# Reshaping a minibinder against a PAS domain protein

The target is a PAS domain-containing protein from Actinomycetota, possibly one domain of a longer chain. Its site spans a helix, the face of a neighboring sheet and nearby loops.

Target sequence: MAQNGQQPLPLIMMRELADNVATPLFLVDREGVLVYYNEAAEVLLGLRFVDAGSLTADQWSERWAAEDVEGNPLPNDQRPIAVAMRERRPTHRPMNLLNGDGSKRTIEVTAFPLLARADEVVGAVAIFWEHAGAG

Starting binder: MSVERFEKIREILEERYDEFLEKSDNPGAKNLFNVIMLYFNMVEKAFEELEEEEEEDEDDELDEEDEEELEDIIENTLDRMEQALDFLEESR

The 92-residue binder meets the target with its second and third helices. Each mutant carries swaps in the best binder so far, called the template, and is compared with it. All structures and binding effects here are computed estimates that experiments would have to confirm.

## Met42→Leu

The binder's Met42 lies against target Pro10, Met14, Leu17 and Leu114. The Met42→Leu mutant probably binds about equally well, so the template stays. Leucine reaches only Met13 and Leu17, but a shorter hydrophobic side chain seems adequate here.

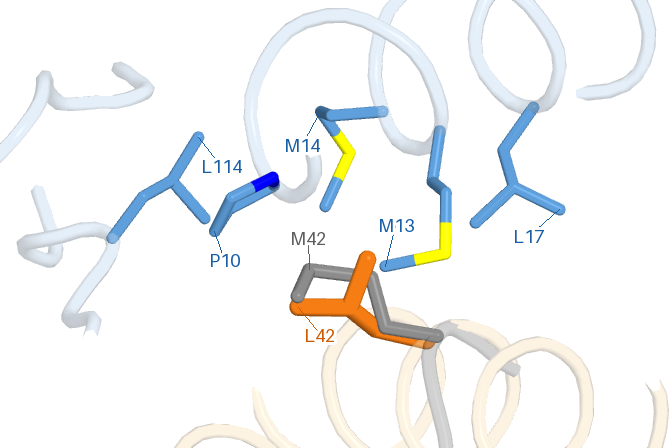
Met42→Leu near target Pro10, Met13, Met14, Leu17 and Leu114, with the old side chain gray, the new one orange and target residues blue. Here and below, any dashes link polar atoms that lie close in one sampled model; the text goes by what most predictions agree on, which may be fewer bonds.

## Asn31→Leu and Ala46→Ile

Asn31 hydrogen-bonds to target Thr110 and touches Trp129, while Ala46 grazes target Met13. The model predicts unaltered binding, and neither swap is kept. Leu31 gives up the hydrogen bond but spreads across the sheet, and Ile46 meets Met13. Added nonpolar contact may offset the lost bond.

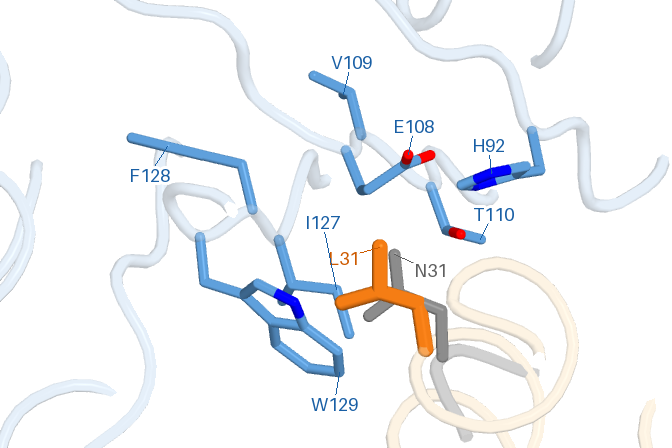
Asn31→Leu beside target Glu108, Thr110, Ile127 and Trp129.

## Val35→Leu and Asn76→Trp

Val35 nestles among target Thr110, Phe112 and Ile127, and Asn76 hydrogen-bonds to the backbone of target Ala116. With both swaps in place, predicted binding is weaker than the template's. The mutant cannot be placed reliably on the target, so crowding by either larger residue is only a guess.

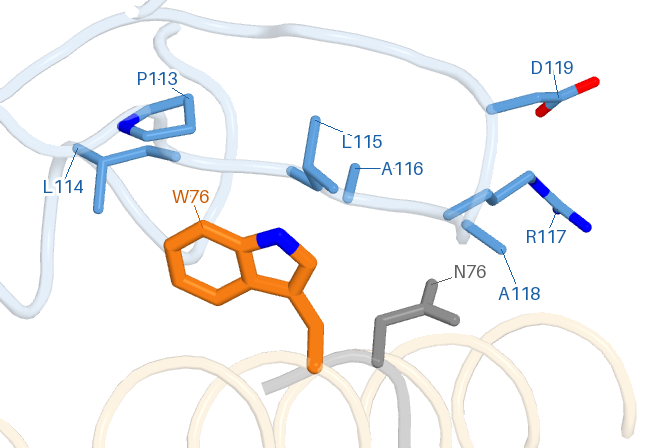
Asn76→Trp near target Leu115, Ala116 and Arg117.

## Glu69→Trp

Glu69 touches target Leu9 and forms a salt bridge with Arg117. The predicted effect on binding is unfavorable. Again the modelled complex is too uncertain to read, though tryptophan is bulky and cannot replace the negative charge.

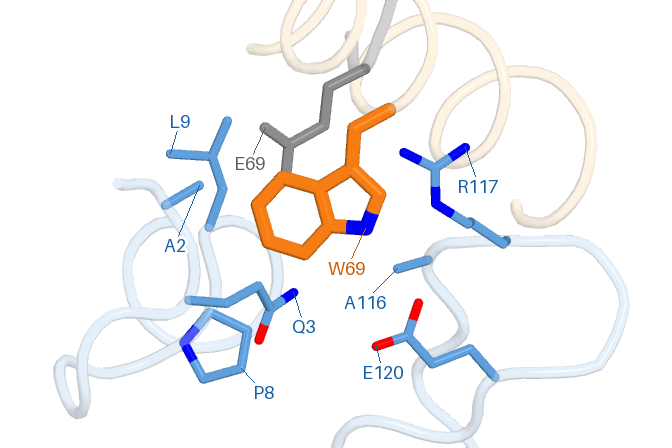
Glu69→Trp near target Leu9 and Arg117.

## Asp72→Gln and Arg80→Ser

Asp72 rests against target Arg117. Arg80 touches target Leu115, hydrogen-bonds to the Arg88 backbone and forms a salt bridge with Asp119. This mutant is predicted to perform worse than the template. Gln72 still meets Arg117, but Ser80 loses all of the arginine's contacts, plausibly the greater cost.

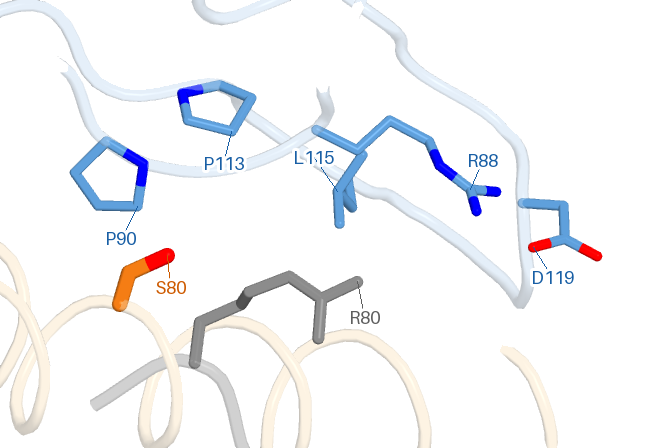
Arg80→Ser near target Arg88, Leu115 and Asp119.

## Gly28→Lys and Asn31→Gln

Gly28 hardly reaches target His92, and Asn31 has its hydrogen bond to target Thr110. Predicted affinity is higher, and this mutant becomes the template.

Lys28 now lies against His92. Gln31, one carbon longer than asparagine, keeps the Thr110 bond and adds others to target His92 and the Glu108 backbone. That extra reach is an appealing explanation, although the swaps arrive together.

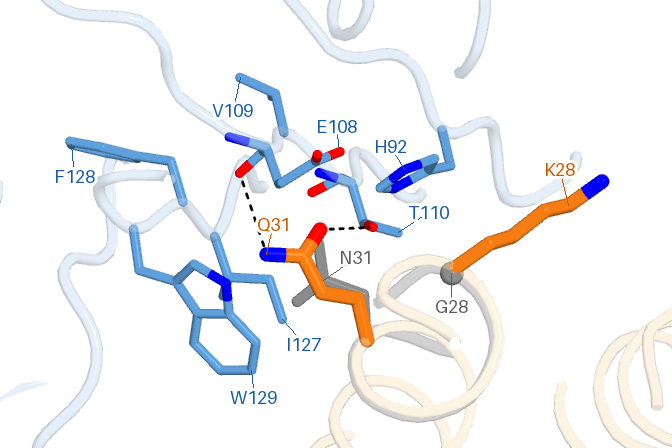
Asn31→Gln and Gly28→Lys beside target His92, Glu108 and Thr110.

## Leu32→Tyr

In the new template, Leu32 only brushes target Pro90. The Leu32→Tyr mutant probably binds far better, and it takes over as the template.

Tyrosine covers target Pro90, His92 and Thr110 and hydrogen-bonds to the His92 backbone. This lone swap earns the credit, likely because its ring fills underused space while its hydroxyl finds a polar partner.

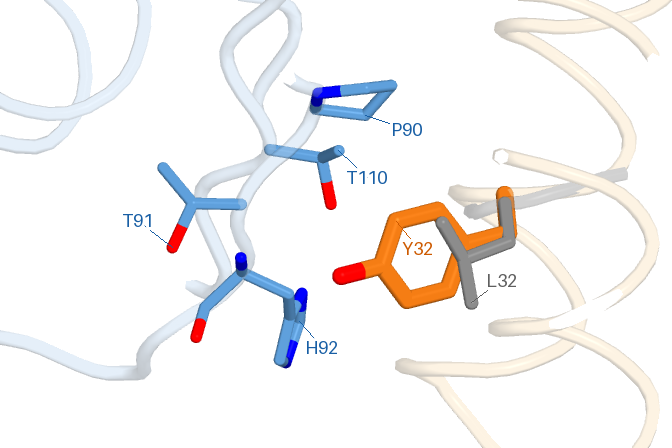
Leu32→Tyr beside target Pro90, Thr91, His92 and Thr110.

## Glu22→Lys

Glu22, on the binder's first helix, has no lasting contact with the target. Modelled binding is unaltered, and the template stays. Lysine finds no partner either, which likely explains why reversing the charge matters so little.

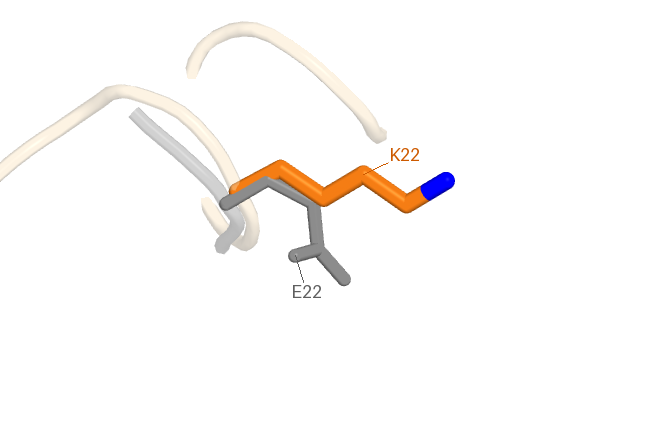
Glu22→Lys, with no target residue close enough to draw.

## Val35→Ala and Ile73→Val

Val35 sits on the target's sheet, and Ile73 touches target Leu9 and Pro10. With both trimmed, the target is expected to be engaged less well than by the template. Ala35 retains only Phe112, and Val73 only Pro10. Thinner hydrophobic contact at either spot could be responsible.

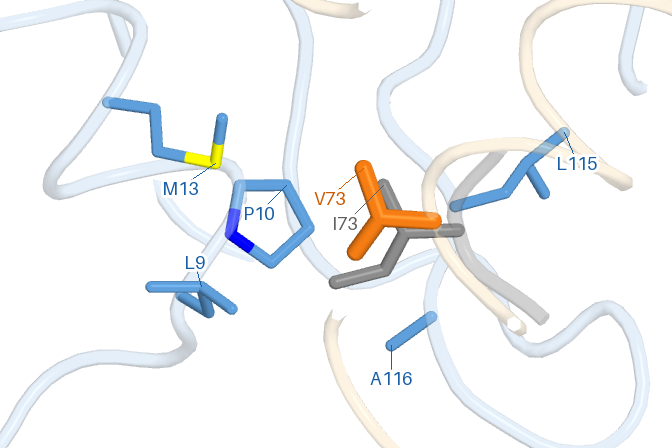
Ile73→Val near target Leu9 and Pro10.

## Asn34→Ile and Lys45→Arg

Asn34 skims target Thr23, Ile127 and Trp129. Lys45 touches target Met13 and forms a salt bridge with Glu16. The computed effect is favorable, and both swaps enter the template.

Ile34 settles against Ile127 and Trp129, while Arg45 repeats the lysine's contacts. Matching a nonpolar side chain to a nonpolar patch seems the likelier source of the gain, but neither swap is tested alone.

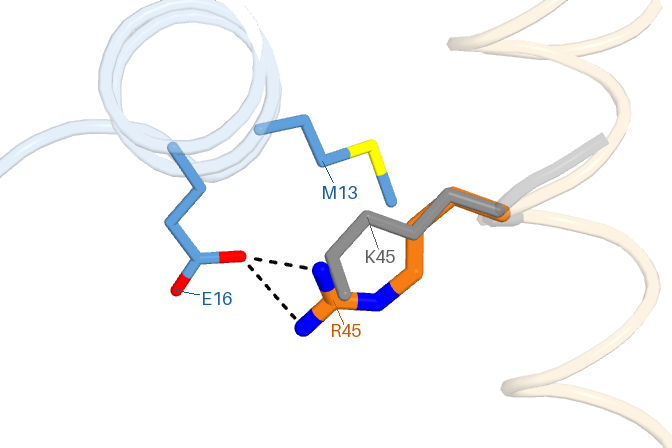
Lys45→Arg beside target Met13 and Glu16.

## Met42→Leu and Asp72→Asn

Met42 now contacts target Pro10, Met14 and Leu114, and Asp72 leans on target Arg117. The mutant is predicted to perform on par with the template, which stays. Leu42 shifts to Met13, and Asn72 only skims Ala116 and Arg117. Leucine again looks tolerable, and the charge at 72 appears dispensable.

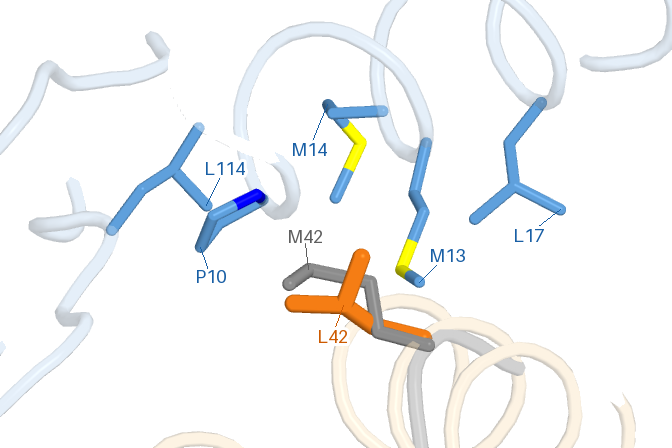
Met42→Leu near target Pro10, Met13, Met14 and Leu114.

## Pro27→Ile and Tyr39→Phe

Pro27 touches target Glu108. Tyr39 lies against target Phe112 and hydrogen-bonds to the Pro113 backbone. Predicted affinity is lower than the template's.

Both new residues gain nonpolar contacts, Ile27 with target Trp129 and Phe39 with Met14, Leu114 and Val125. But phenylalanine has no hydroxyl for Pro113, and the binder's Tyr32 also loses its hydrogen bond. The added contact apparently fails to compensate.

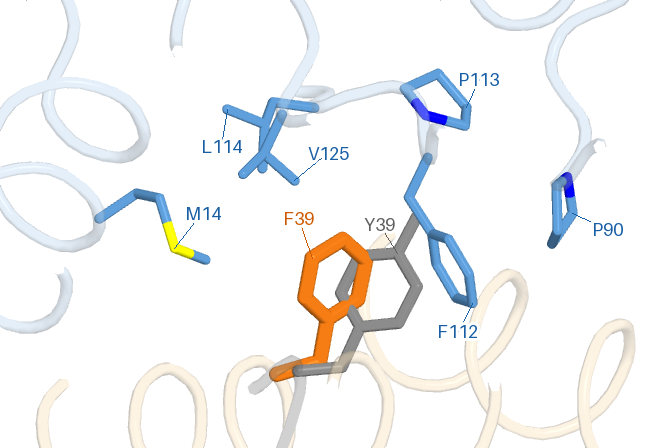
Tyr39→Phe near target Met14, Phe112, Pro113, Leu114 and Val125.

## Ala46→Asn and Arg80→Tyr

Ala46 grazes target Met13, and Arg80's only contact in this template is target Leu115. The mutant probably binds far worse.

Asn46 puts a polar amide against Met13. Tyr80 keeps Leu115, reaches target Arg88 and Arg89, and hydrogen-bonds to the Arg88 backbone. Meanwhile the binder's Tyr32 loses its bond and Phe87 leaves target Pro90, so the new ring may disturb the fit nearby.

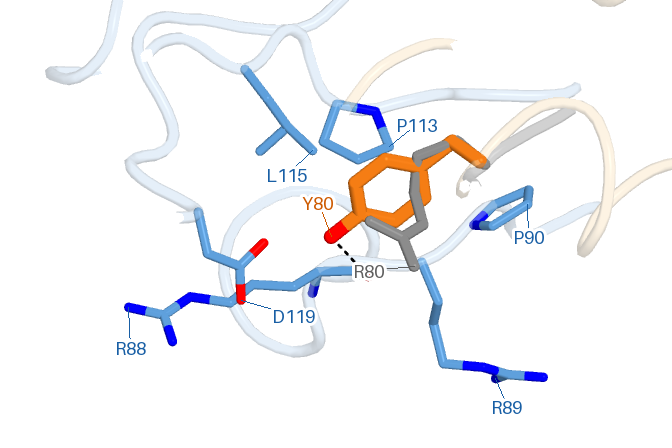
Arg80→Tyr near target Arg88, Arg89 and Leu115.

## Pro27→Val and Lys28→Ala

Pro27 and Lys28 touch target Glu108 and His92, respectively. The model predicts unaltered binding, so the template stands. Both contacts survive, and Val27 adds target Trp129. Lysine seems unnecessary at 28, which points toward Gln31 as the source of their earlier joint gain.

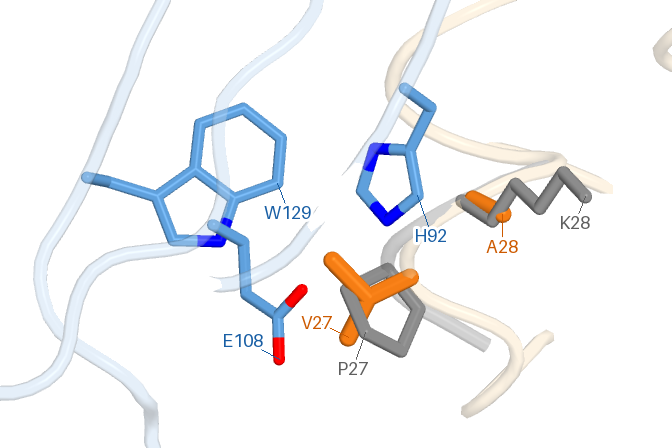
Pro27→Val and Lys28→Ala beside target His92, Glu108 and Trp129.

## Lys28→Phe and Leu70→Asn

Lys28 lies against target His92, and Leu70 against target Leu9. With these swaps, modelled binding is far weaker than the template's. Phe28 keeps His92, but Asn70 largely lets go of Leu9, and Tyr32's hydrogen bond moves to the target's Pro90 backbone. Breaking the leucine pairing is a plausible cause, though the new ring could contribute.

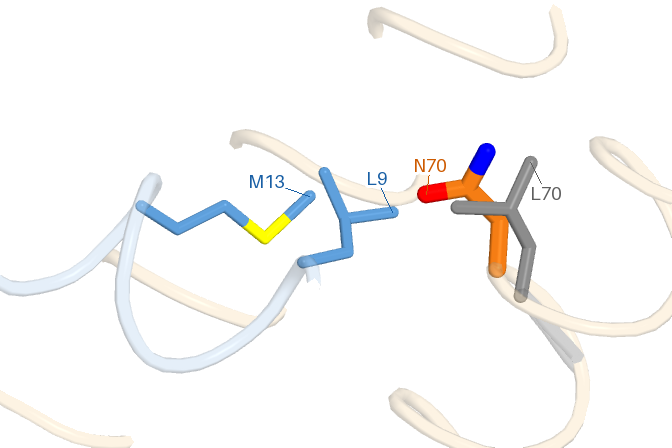
Leu70→Asn near target Leu9 and Met13.

## Lys28→Thr and Leu38→Ala

Lys28 meets target His92, while Leu38 sits mid-interface against target Val21 and Phe112. The predicted effect is strongly unfavorable. Thr28 still touches His92, but Ala38 scarcely reaches Phe112, and Tyr32's hydrogen bond disappears. Since position 28 appears to tolerate a small residue, a hydrophobic gap at 38 is the likelier cause.

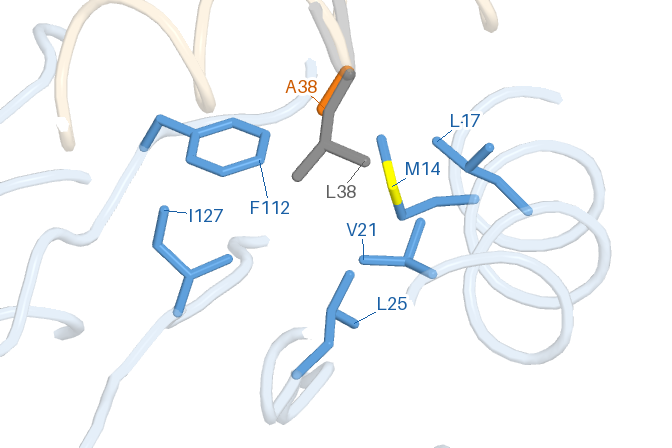
Leu38→Ala near target Met14, Leu17, Val21 and Phe112.

## Phe87→Met

The binder's Phe87 rests on target Arg89 and Pro90. The mutant is expected to perform on par with the template and is not kept. Methionine covers the same residues, suggesting that nonpolar bulk serves here without a ring.

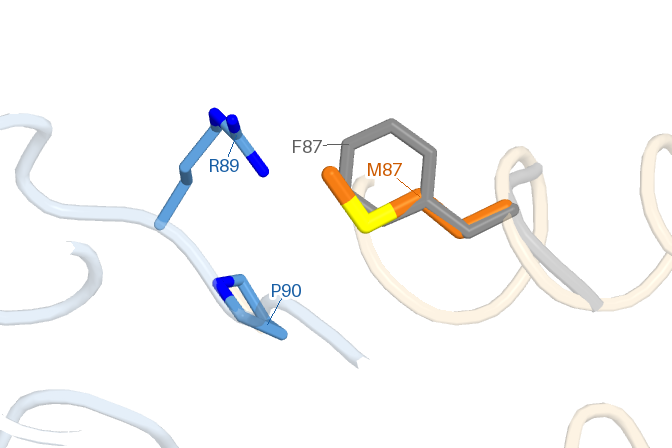
Phe87→Met beside target Arg89 and Pro90.

## Asp25→His and Gln31→Ile

Asp25, in a binder loop, makes no stable target contact. Gln31 hydrogen-bonds to target His92, Thr110 and the backbone of Glu108 and Thr110. Predicted affinity is far lower than the template's.

His25 also stays clear of the target. Ile31 touches His92 and Thr110 without hydrogen-bonding, and Tyr32 loses its bond too. Leucine seemed tolerable here earlier, but it replaced a less connected asparagine, before Tyr32 arrived. With glutamine's network in place, there is probably more to lose.

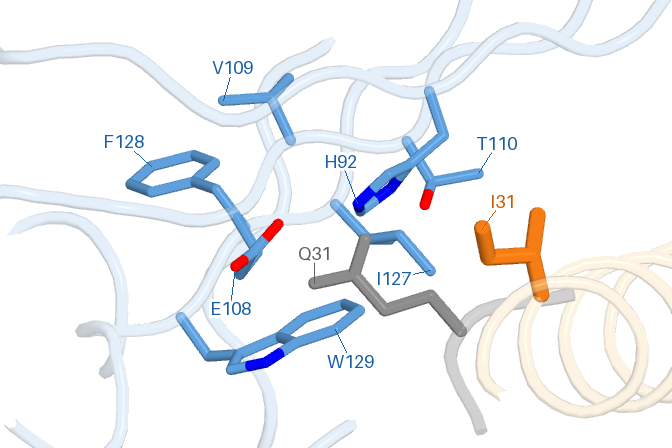
Gln31→Ile beside target His92, Glu108 and Thr110.

## The resulting design

The best design overall carries Gly28→Lys, Asn31→Gln, Leu32→Tyr, Asn34→Ile and Lys45→Arg, all on the second helix. It is predicted to bind far better than the starting binder, with a confidently modelled interface.

Final binder: MSVERFEKIREILEERYDEFLEKSDNPKAKQYFIVIMLYFNMVERAFEELEEEEEEDEDDELDEEDEEELEDIIENTLDRMEQALDFLEESR

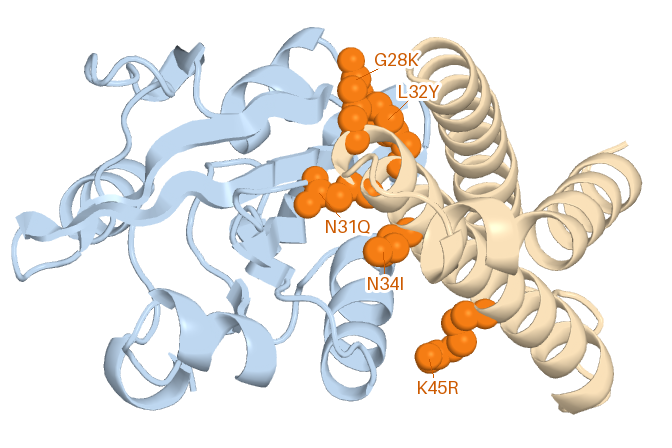
The whole final complex, with the target pale blue, the binder pale orange and side chains that differ from the start as orange spheres.

## What this target wants

The predictions favor a hydrophobic core edged with well-placed hydrogen bonds. The clearest preference is tyrosine at binder position 32, against target Pro90 and His92. Beside it, glutamine at 31 can bond to target His92, Glu108 and Thr110.

The remaining preferences rest mostly on paired swaps. The models favor Ile34, Val35 and Leu38 over the target's nonpolar sheet face, Tyr39 with its hydroxyl toward target Pro113, and Leu70 and Ile73 against target Leu9. They also support keeping a positive residue at 45 for target Glu16, an acidic residue near target Arg117, and arginine at 80. Binder positions 22, 27, 28, 42, 72 and 87 each accept at least one alternative.

The predictions argue against shrinking the hydrophobic residues at 35, 38 and 73, making 70 polar, stripping the polar groups from Gln31 or Tyr39, and putting large rings at 69, 76 or 80. They give little reward for extra contact that comes at the expense of Tyr32's hydrogen bond.